# Designing a nanobody against a Chloroflexota DUF503 protein

The starting design was a nanobody (VHH) modelled against a DUF503 domain-containing protein from Chloroflexota, possibly a single domain of it. Its CDR2 lay across a target strand and the neighbouring helical surface, with CDR1, CDR3 and the framework alongside.

Target: MPIVSCWLELDLPSRTLKEKRSIVKHIVNRVRQHFNVAAAEMELQDVVGSATLCFVTVSNDYRYAEGLLEQVVAWVERERPDVVIVEYSIEEV

Starting nanobody: QVQLVESGGGLVQAGGSLRLSCAASGSISDFKRTGWYRQAPGKQRELVAAIYSSGRIIYADSVKGRFTLSRDNAKNTVYLQMNSLKPEDTAVYYCNVYDNIWYWGQGTQVTVSS

In silico complex, binder last:
Amino acid sequence: MPIVSCWLELDLPSRTLKEKRSIVKHIVNRVRQHFNVAAAEMELQDVVGSATLCFVTVSNDYRYAEGLLEQVVAWVERERPDVVIVEYSIEEV
Amino acid sequence: QVQLVESGGGLVQAGGSLRLSCAASGSISDFKRTGWYRQAPGKQRELVAAIYSSGRIIYADSVKGRFTLSRDNAKNTVYLQMNSLKPEDTAVYYCNVYDNIWYWGQGTQVTVSS
């Protein structure tokens, strides 16, 4: 059953937790608006300069789900050039 | 700590090809992200291609299918093969590495004439 997740490791330009939460909220909300994925911050909630995000989608076609999630990664790269995607992984759940 | 040396830029006619090289001190495979950016006059610097430690590669839409990023670990070098060049590809091309901070090369000029 292809339920597919994408984990993003981010380094952020934020200097306060308020700034960080604003950046993360912007990314999460905009990704949900543009892509058929569930999205959340998963780890490092109390770390000012870092975040771990997860996006999840379901499809009967693994390649389609993987492609959608790679489009999400590319979109974040383009829309938030101030944020560094340090690494990402895509895994079937 | 990381030093990057770019080469391979120059003047080329539209439809032509160039191969850019970026040689790094230290192992590129140990860095989380290595990539190429470009900046045309009066424009913001934009991502061209990036490779992650996983081996996954992301390309900008404007270069997808024309440019190929590759890595030679034995030489600590990343390459950008640029085919079917267009005048709008004219820019200074920078390689970079992220390892807790950004390390940037000096840039190499690519000029595509009609």

All structures and effects on binding here are computed, plausible estimates rather than measurements. Numbering runs sequentially along each chain, not by an antibody scheme.

In CDR2, the binder's Y52 covered the target's I85 to Y88, with S53, R56 and I58 making contacts nearby. K32 and R33 of CDR1 formed salt bridges with the target's E9 and E77, and framework L47 also rested on E77. In CDR3, Y98 and W102 met the strand surface around the target's V84.

Each candidate was compared with the parent, the best design up to that point. Mutated residues always belong to the binder, and their contact partners to the target.

## 1. Y52→W, S53→R, R56→W

Y52 hydrogen-bonded to E77 and packed against I85 to Y88, S53 hydrogen-bonded to E87, and R56 paired with E66 and E70 while resting on Y88. With all three enlarged, the modelled interface deteriorated sharply. No reliable binding mode emerged. The added bulk may have crowded CDR2, though no single mutation could be blamed.

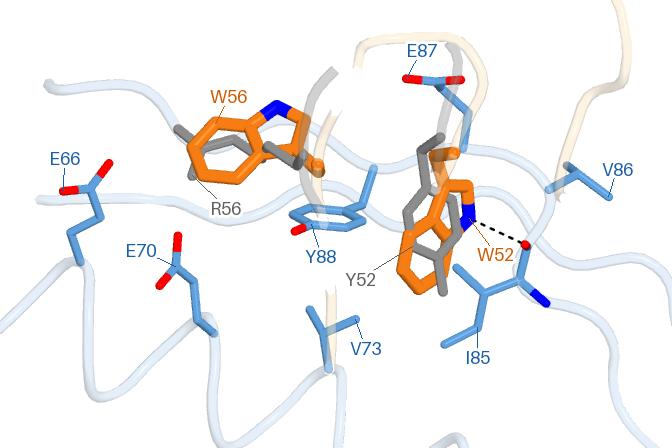
Y52→W and R56→W near the target's E66, E70 and I85 to Y88, with old side chains gray, new ones orange and target residues blue. Dashes in these pictures mark polar contacts in a single prediction; the text counts only contacts that most of the models share.

## 2. Y52→R, S53→K, R56→E

This candidate put charges at the same positions, which contacted the strand and the target's glutamates. Its modelled interface was much worse, and its placement uncertain. It had given up an aromatic ring and put an acid where E66 and E70 could repel it, either of which might have contributed.

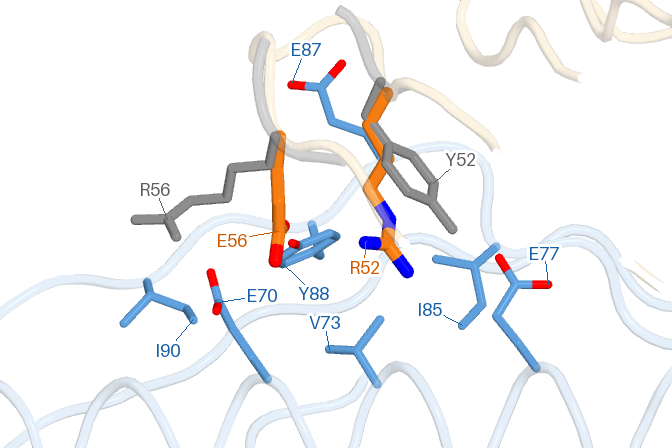
Y52→R and R56→E, laid onto the parent's pose, near the target's E70, E77 and Y88.

## 3. R33→Y, S53→D, R56→K

R33 formed a salt bridge with E77, S53 bonded to E87, and R56 reached E66 and E70. A large deterioration followed, leaving the model without a dependable pose. Removing one positive charge and adding a negative one probably suited this acidic surface poorly.

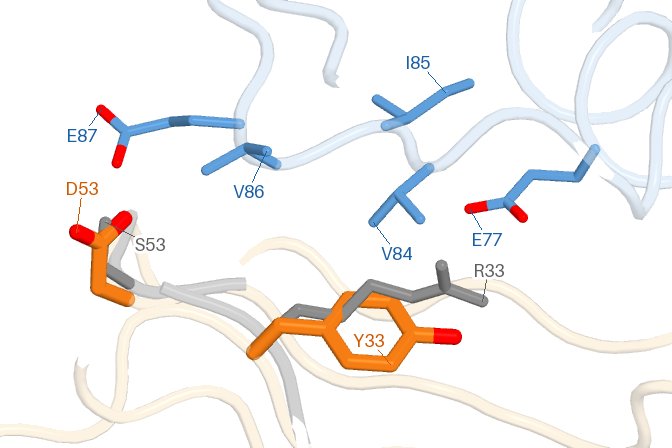
R33→Y and S53→D, laid onto the parent's pose, near the target's E77 and E87.

## 4. I58→P

I58 of CDR2 packed against V73, A74 and Y88. With proline there, the modelled interface was essentially unchanged in quality, and the parent was retained. P58 only grazed Y88, while E77 exchanged its hydrogen bond with the binder's Y52 for one with framework Y37. That rearrangement may have offset the lost packing.

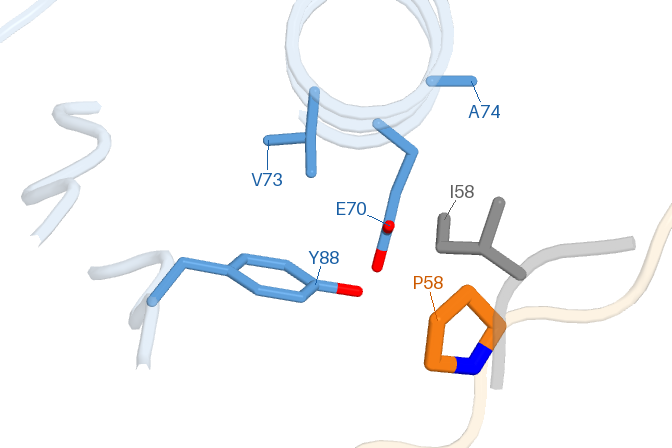
I58→P beside the target's V73, A74 and Y88.

## 5. R56→V

Here the arginine that bridged to E66 and E70 and lay against Y88 was replaced on its own. The modelled interface deteriorated severely, and no pose could be trusted. Valine is short and uncharged, so the lost salt bridges and packing plausibly mattered in this parent.

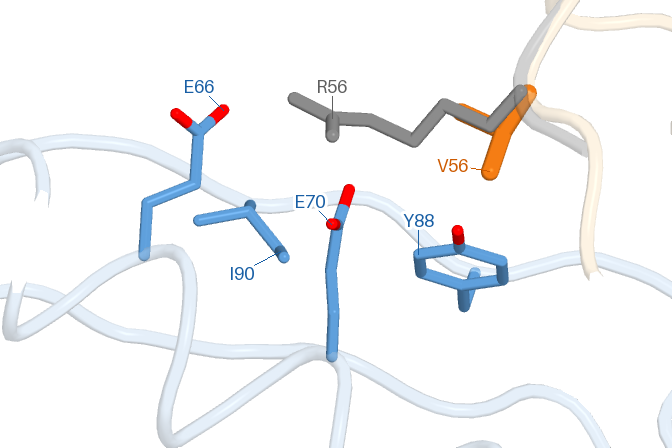
R56→V, laid onto the parent's pose, near the target's E66, E70 and Y88.

## 6. K32→Y, I58→L, Y98→F

K32 paired with E9, I58 touched V73, A74 and Y88, and Y98 hydrogen-bonded to D11 while packing on D11, V84 and V86. Together, the mutations caused a steep deterioration, and the nanobody could not be placed with confidence. Two groups able to bond with target acids had gone, but their separate effects were unknown.

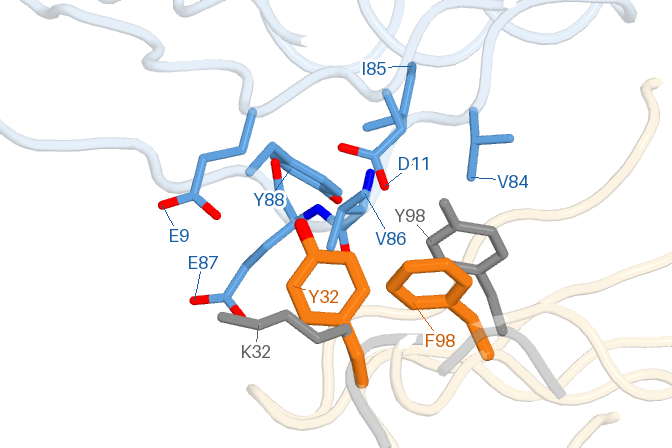
Y98→F and K32→Y, laid onto the parent's pose, near the target's E9, D11 and V86.

## 7. Y52→F

This mutation removed the hydroxyl through which Y52 bonded to E77, leaving the ring that covered I85 to Y88. The modelled interface improved, and the candidate became the parent. F52 kept the strand contacts, and the binder's I58 now packed against E77. The ring was apparently the useful part, and dropping the hydroxyl may have let its neighbours settle more closely.

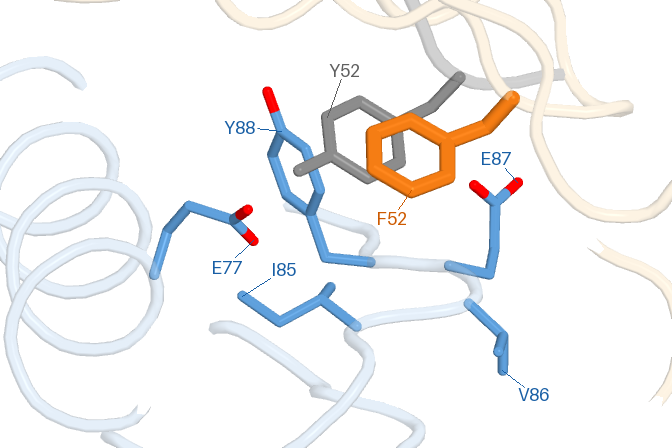
Y52→F beside the target's E77 and I85 to Y88.

## 8. Y98→L

Y98 of CDR3 lay over V84 and V86 and hydrogen-bonded to D11. Leucine made the modelled interface far worse, with no convincing pose. Although hydrophobic, it has neither a broad ring nor a hydrogen-bond donor, and this patch probably rewarded one or both.

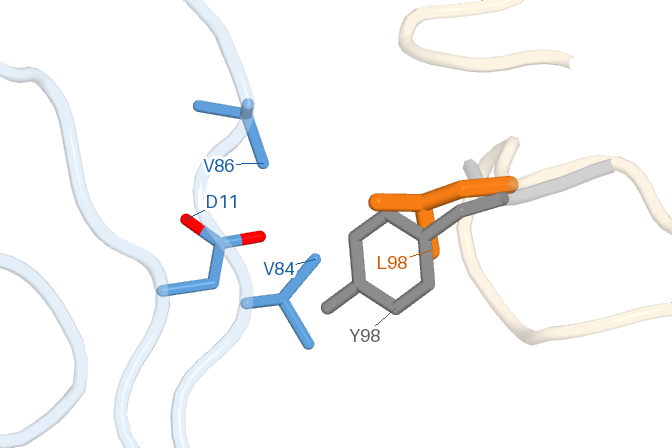
Y98→L, laid onto the parent's pose, near the target's D11, V84 and V86.

## 9. R56→K, I57→G, I58→V

In the current parent, R56 paired with E70 and packed on Y88, I57 brushed Y88, and I58 touched E77 and Y88. Shortening all three brought a marked deterioration of the modelled interface. K56 and V58 still met Y88, but their contacts with E70 and E77 were gone, and G57 had no lasting partner. Keeping the charge at 56 had not preserved its salt bridge, perhaps because of shorter reach or a loop loosened by glycine.

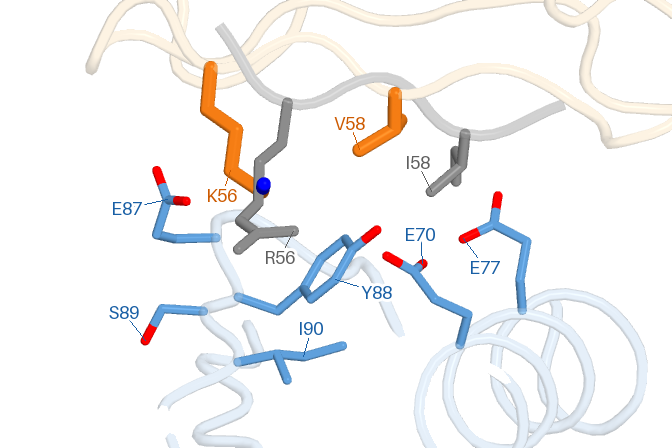
R56→K and I58→V near the target's E70, E77 and Y88.

## 10. Y98→R

Arginine replaced the tyrosine that contacted D11, V84 and V86. The modelled interface deteriorated greatly, and the pose became unreliable. Arginine could in principle pair with D11, but a flexible, charged chain was probably a poor cover for two valines.

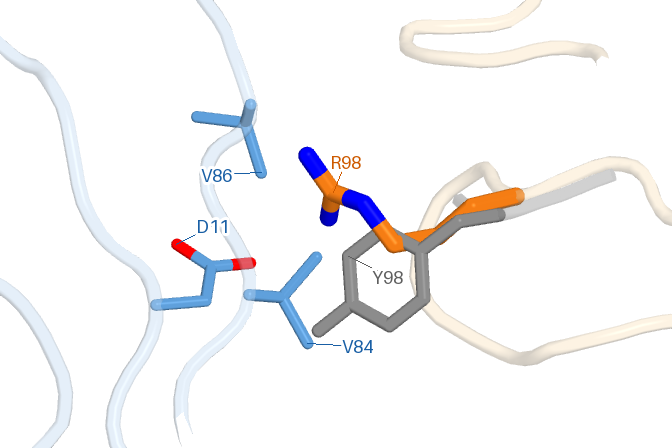
Y98→R, laid onto the parent's pose, near the target's D11, V84 and V86.

## 11. I57→N

I57 of CDR2 made only glancing contact with Y88. The modelled interface held level, so the mutation was not carried forward. N57 gained a backbone hydrogen bond with Y88, yet that brought no net benefit. This side chain seemed peripheral to the interface.

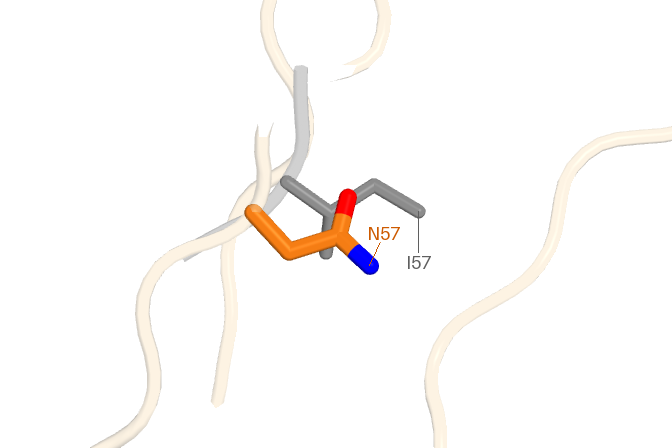
I57→N, with no target residue close enough to be drawn.

## 12. R56→I

Isoleucine took the place of the arginine that paired with E70 and rested on Y88. The result was a large deterioration of the modelled interface. The nanobody adopted a different pose, in which I56 merely skimmed G67, E70 and Q71. Arginine had probably helped to fix this parent's orientation.

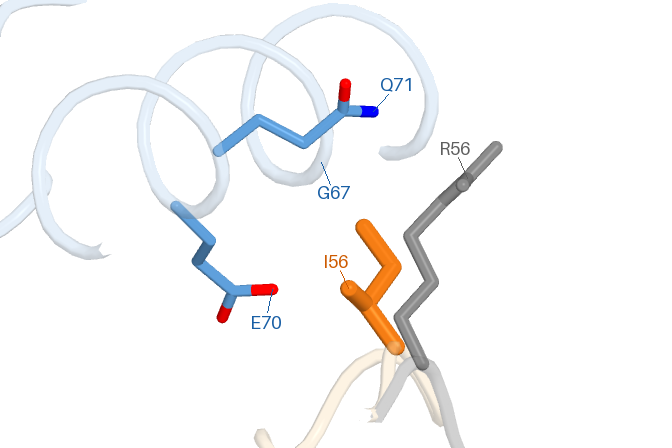
R56→I near the target's G67, E70 and Q71, with the old binder laid onto the new pose.

## 13. R56→V

Valine was tried again at the position contacting E70 and Y88, now alongside F52. Once more the modelled interface deteriorated heavily, leaving no credible pose. F52 evidently did not make up for swapping arginine for a small hydrophobic residue.

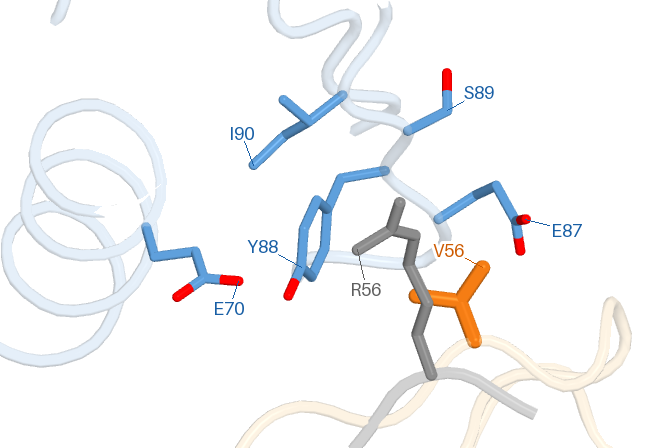
R56→V near the target's E70, E87 and Y88.

## 14. F52→R

F52 spanned I85, V86, E87 and Y88. With arginine there, the modelled interface fared far worse and the binding mode was unresolved. Despite the acids nearby, this position appeared to need a flat, nonpolar surface more than a positive charge.

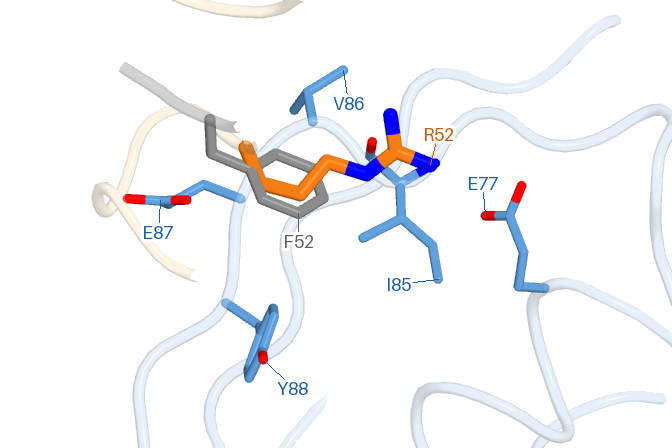
F52→R, laid onto the parent's pose, near the target's E77 and I85 to Y88.

## 15. I58→M

I58 sat against E77 and Y88. Methionine improved the modelled interface and was carried forward with F52. M58 touched the same two residues, so the contacts did not explain the gain. Its unbranched, flexible chain may simply have fitted the space better.

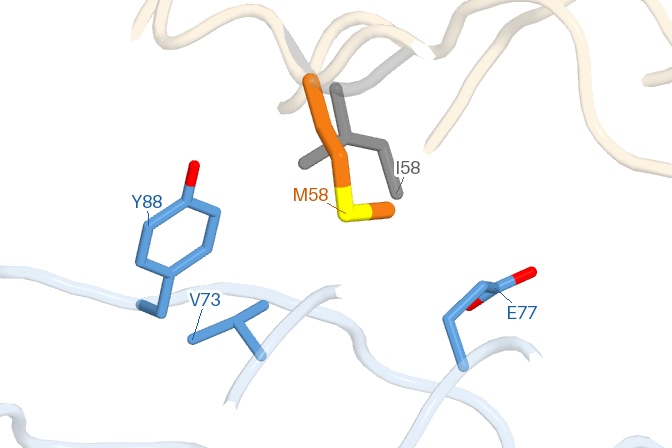
I58→M beside the target's V73, E77 and Y88.

## 16. Y98→W

A larger ring replaced the tyrosine that bonded to D11 and covered V84 and V86. The modelled interface deteriorated. W98 packed against all three residues but lacked the hydrogen bond. Two other contacts of this parent also disappeared: the salt bridge from the binder's K32 to D11, and the hydrogen bond from its R56 to the backbone of Y88. The indole may have displaced the binder enough to disturb them.

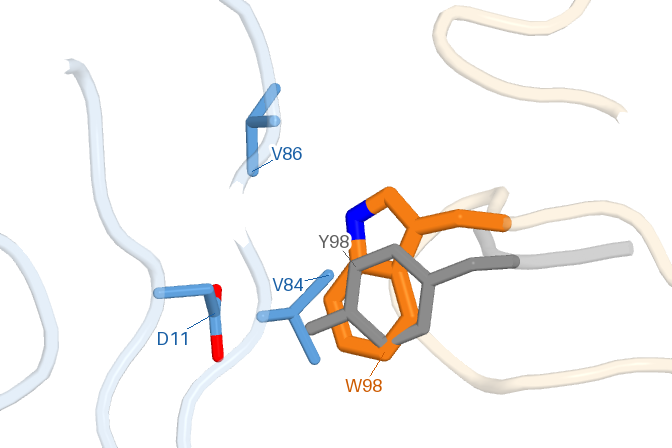
Y98→W beside the target's D11, V84 and V86.

## 17. F52→E, S54→I, Y98→F

F52 covered I85 to Y88, its CDR2 neighbour S54 hydrogen-bonded to E87, and Y98 contacted D11, V84 and V86. A severe deterioration left the model with no trustworthy pose. The candidate had lost two hydroxyl donors and exchanged a packing ring for an acid near E87, and any of these changes could have contributed.

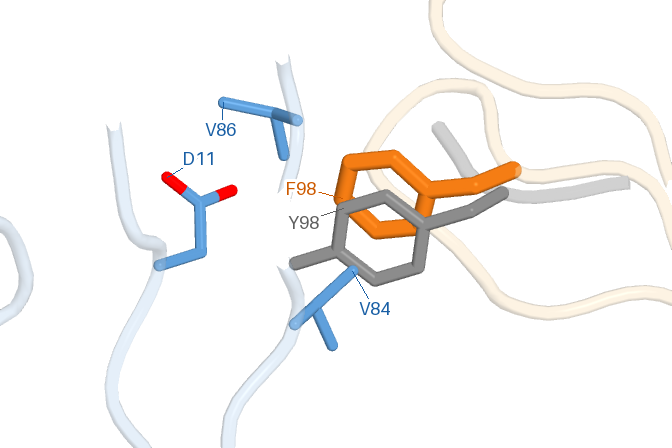
Y98→F, laid onto the parent's pose, near the target's D11, V84 and V86.

## 18. S53→R, R56→T, Y98→W

S53 now only brushed E87. R56 paired with E70, packed on Y88 and bonded to its backbone, while Y98 bonded to D11 and covered V84 and V86. The modelled interface improved, and all three mutations passed into the new parent.

R53 had no persistent target contact, and T56 lightly touched E87 and Y88. W98 packed against D11 and V84 and this time hydrogen-bonded to D11. Since tryptophan alone had been unfavourable, its effect depended on the CDR2 changes. Perhaps releasing E70 let the indole align with D11, while R53 preserved the net charge, but neither CDR2 mutation was tested alone.

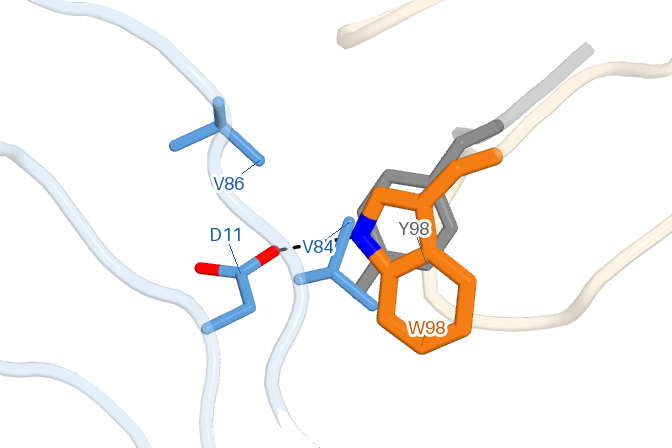
Y98→W beside the target's D11, V84 and V86.

## 19. K32→N, F52→R, W98→R

K32 paired with D11 and packed on V86, F52 covered I85 to Y88, and W98 contacted D11 and V84. The modelled interface deteriorated drastically, and no pose was well supported. Arginine had already been unfavourable at 52 and 98 separately, so losing both rings was a likely cause. The part played by K32→N remained unknown.

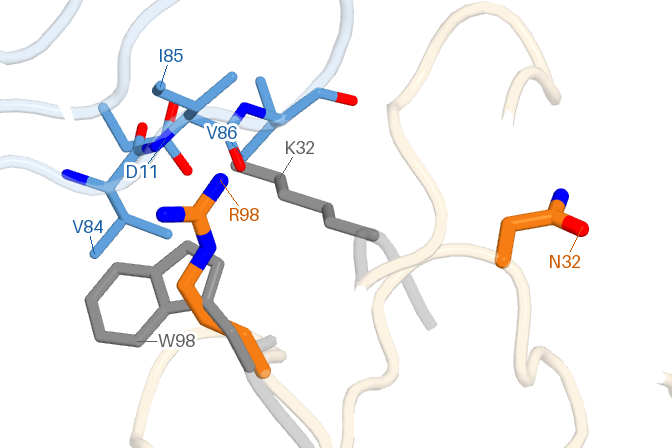
W98→R and K32→N, laid onto the parent's pose, near the target's D11, V84 and V86.

## The final design and what the target favors

The best design was candidate 18, carrying Y52→F, S53→R, R56→T, I58→M and Y98→W. Its interface was confidently predicted and far better in the model than the starting one.

Final nanobody: QVQLVESGGGLVQAGGSLRLSCAASGSISDFKRTGWYRQAPGKQRELVAAIFRSGTIMYADSVKGRFTLSRDNAKNTVYLQMNSLKPEDTAVYYCNVWDNIWYWGQGTQVTVSS

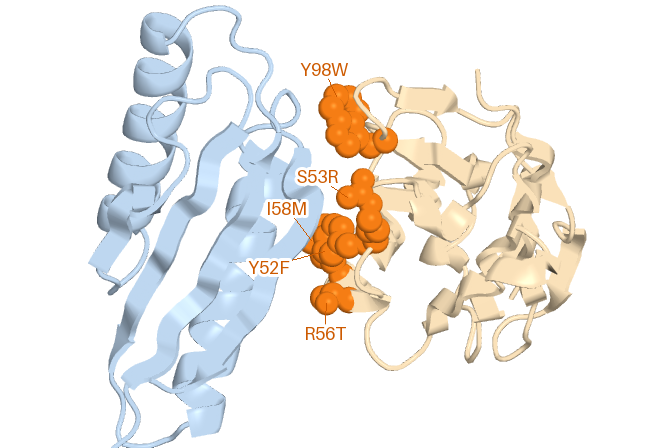
The final complex, with the target pale blue, the binder pale orange and side chains that differ from the start as orange spheres.

The predictions favored aromatic cover for the target's strands. At binder position 52, phenylalanine over I85 to Y88 outperformed tyrosine. Position 98 favored a ring able to donate a hydrogen bond to D11: tyrosine, or tryptophan when accompanied by R53 and T56. The binder's W102 added packing on V84, and methionine was the best residue tried at 58, against Y88.

Polar groups met the surrounding acids. The binder's K32 paired with D11 and S54 bonded to E87. Its R33, Y37 and L47 converged on E77, with R33 also bonding to the backbone of I85. None of these was mutated alone, so their individual value was untested.

The predictions argued against arginine at 52, leucine or arginine at 98, and valine or isoleucine in place of R56. Added acids appeared only in unfavourable combinations. The salt bridge to E70 could be surrendered, but the only favourable design to do so changed positions 53, 56 and 98 together.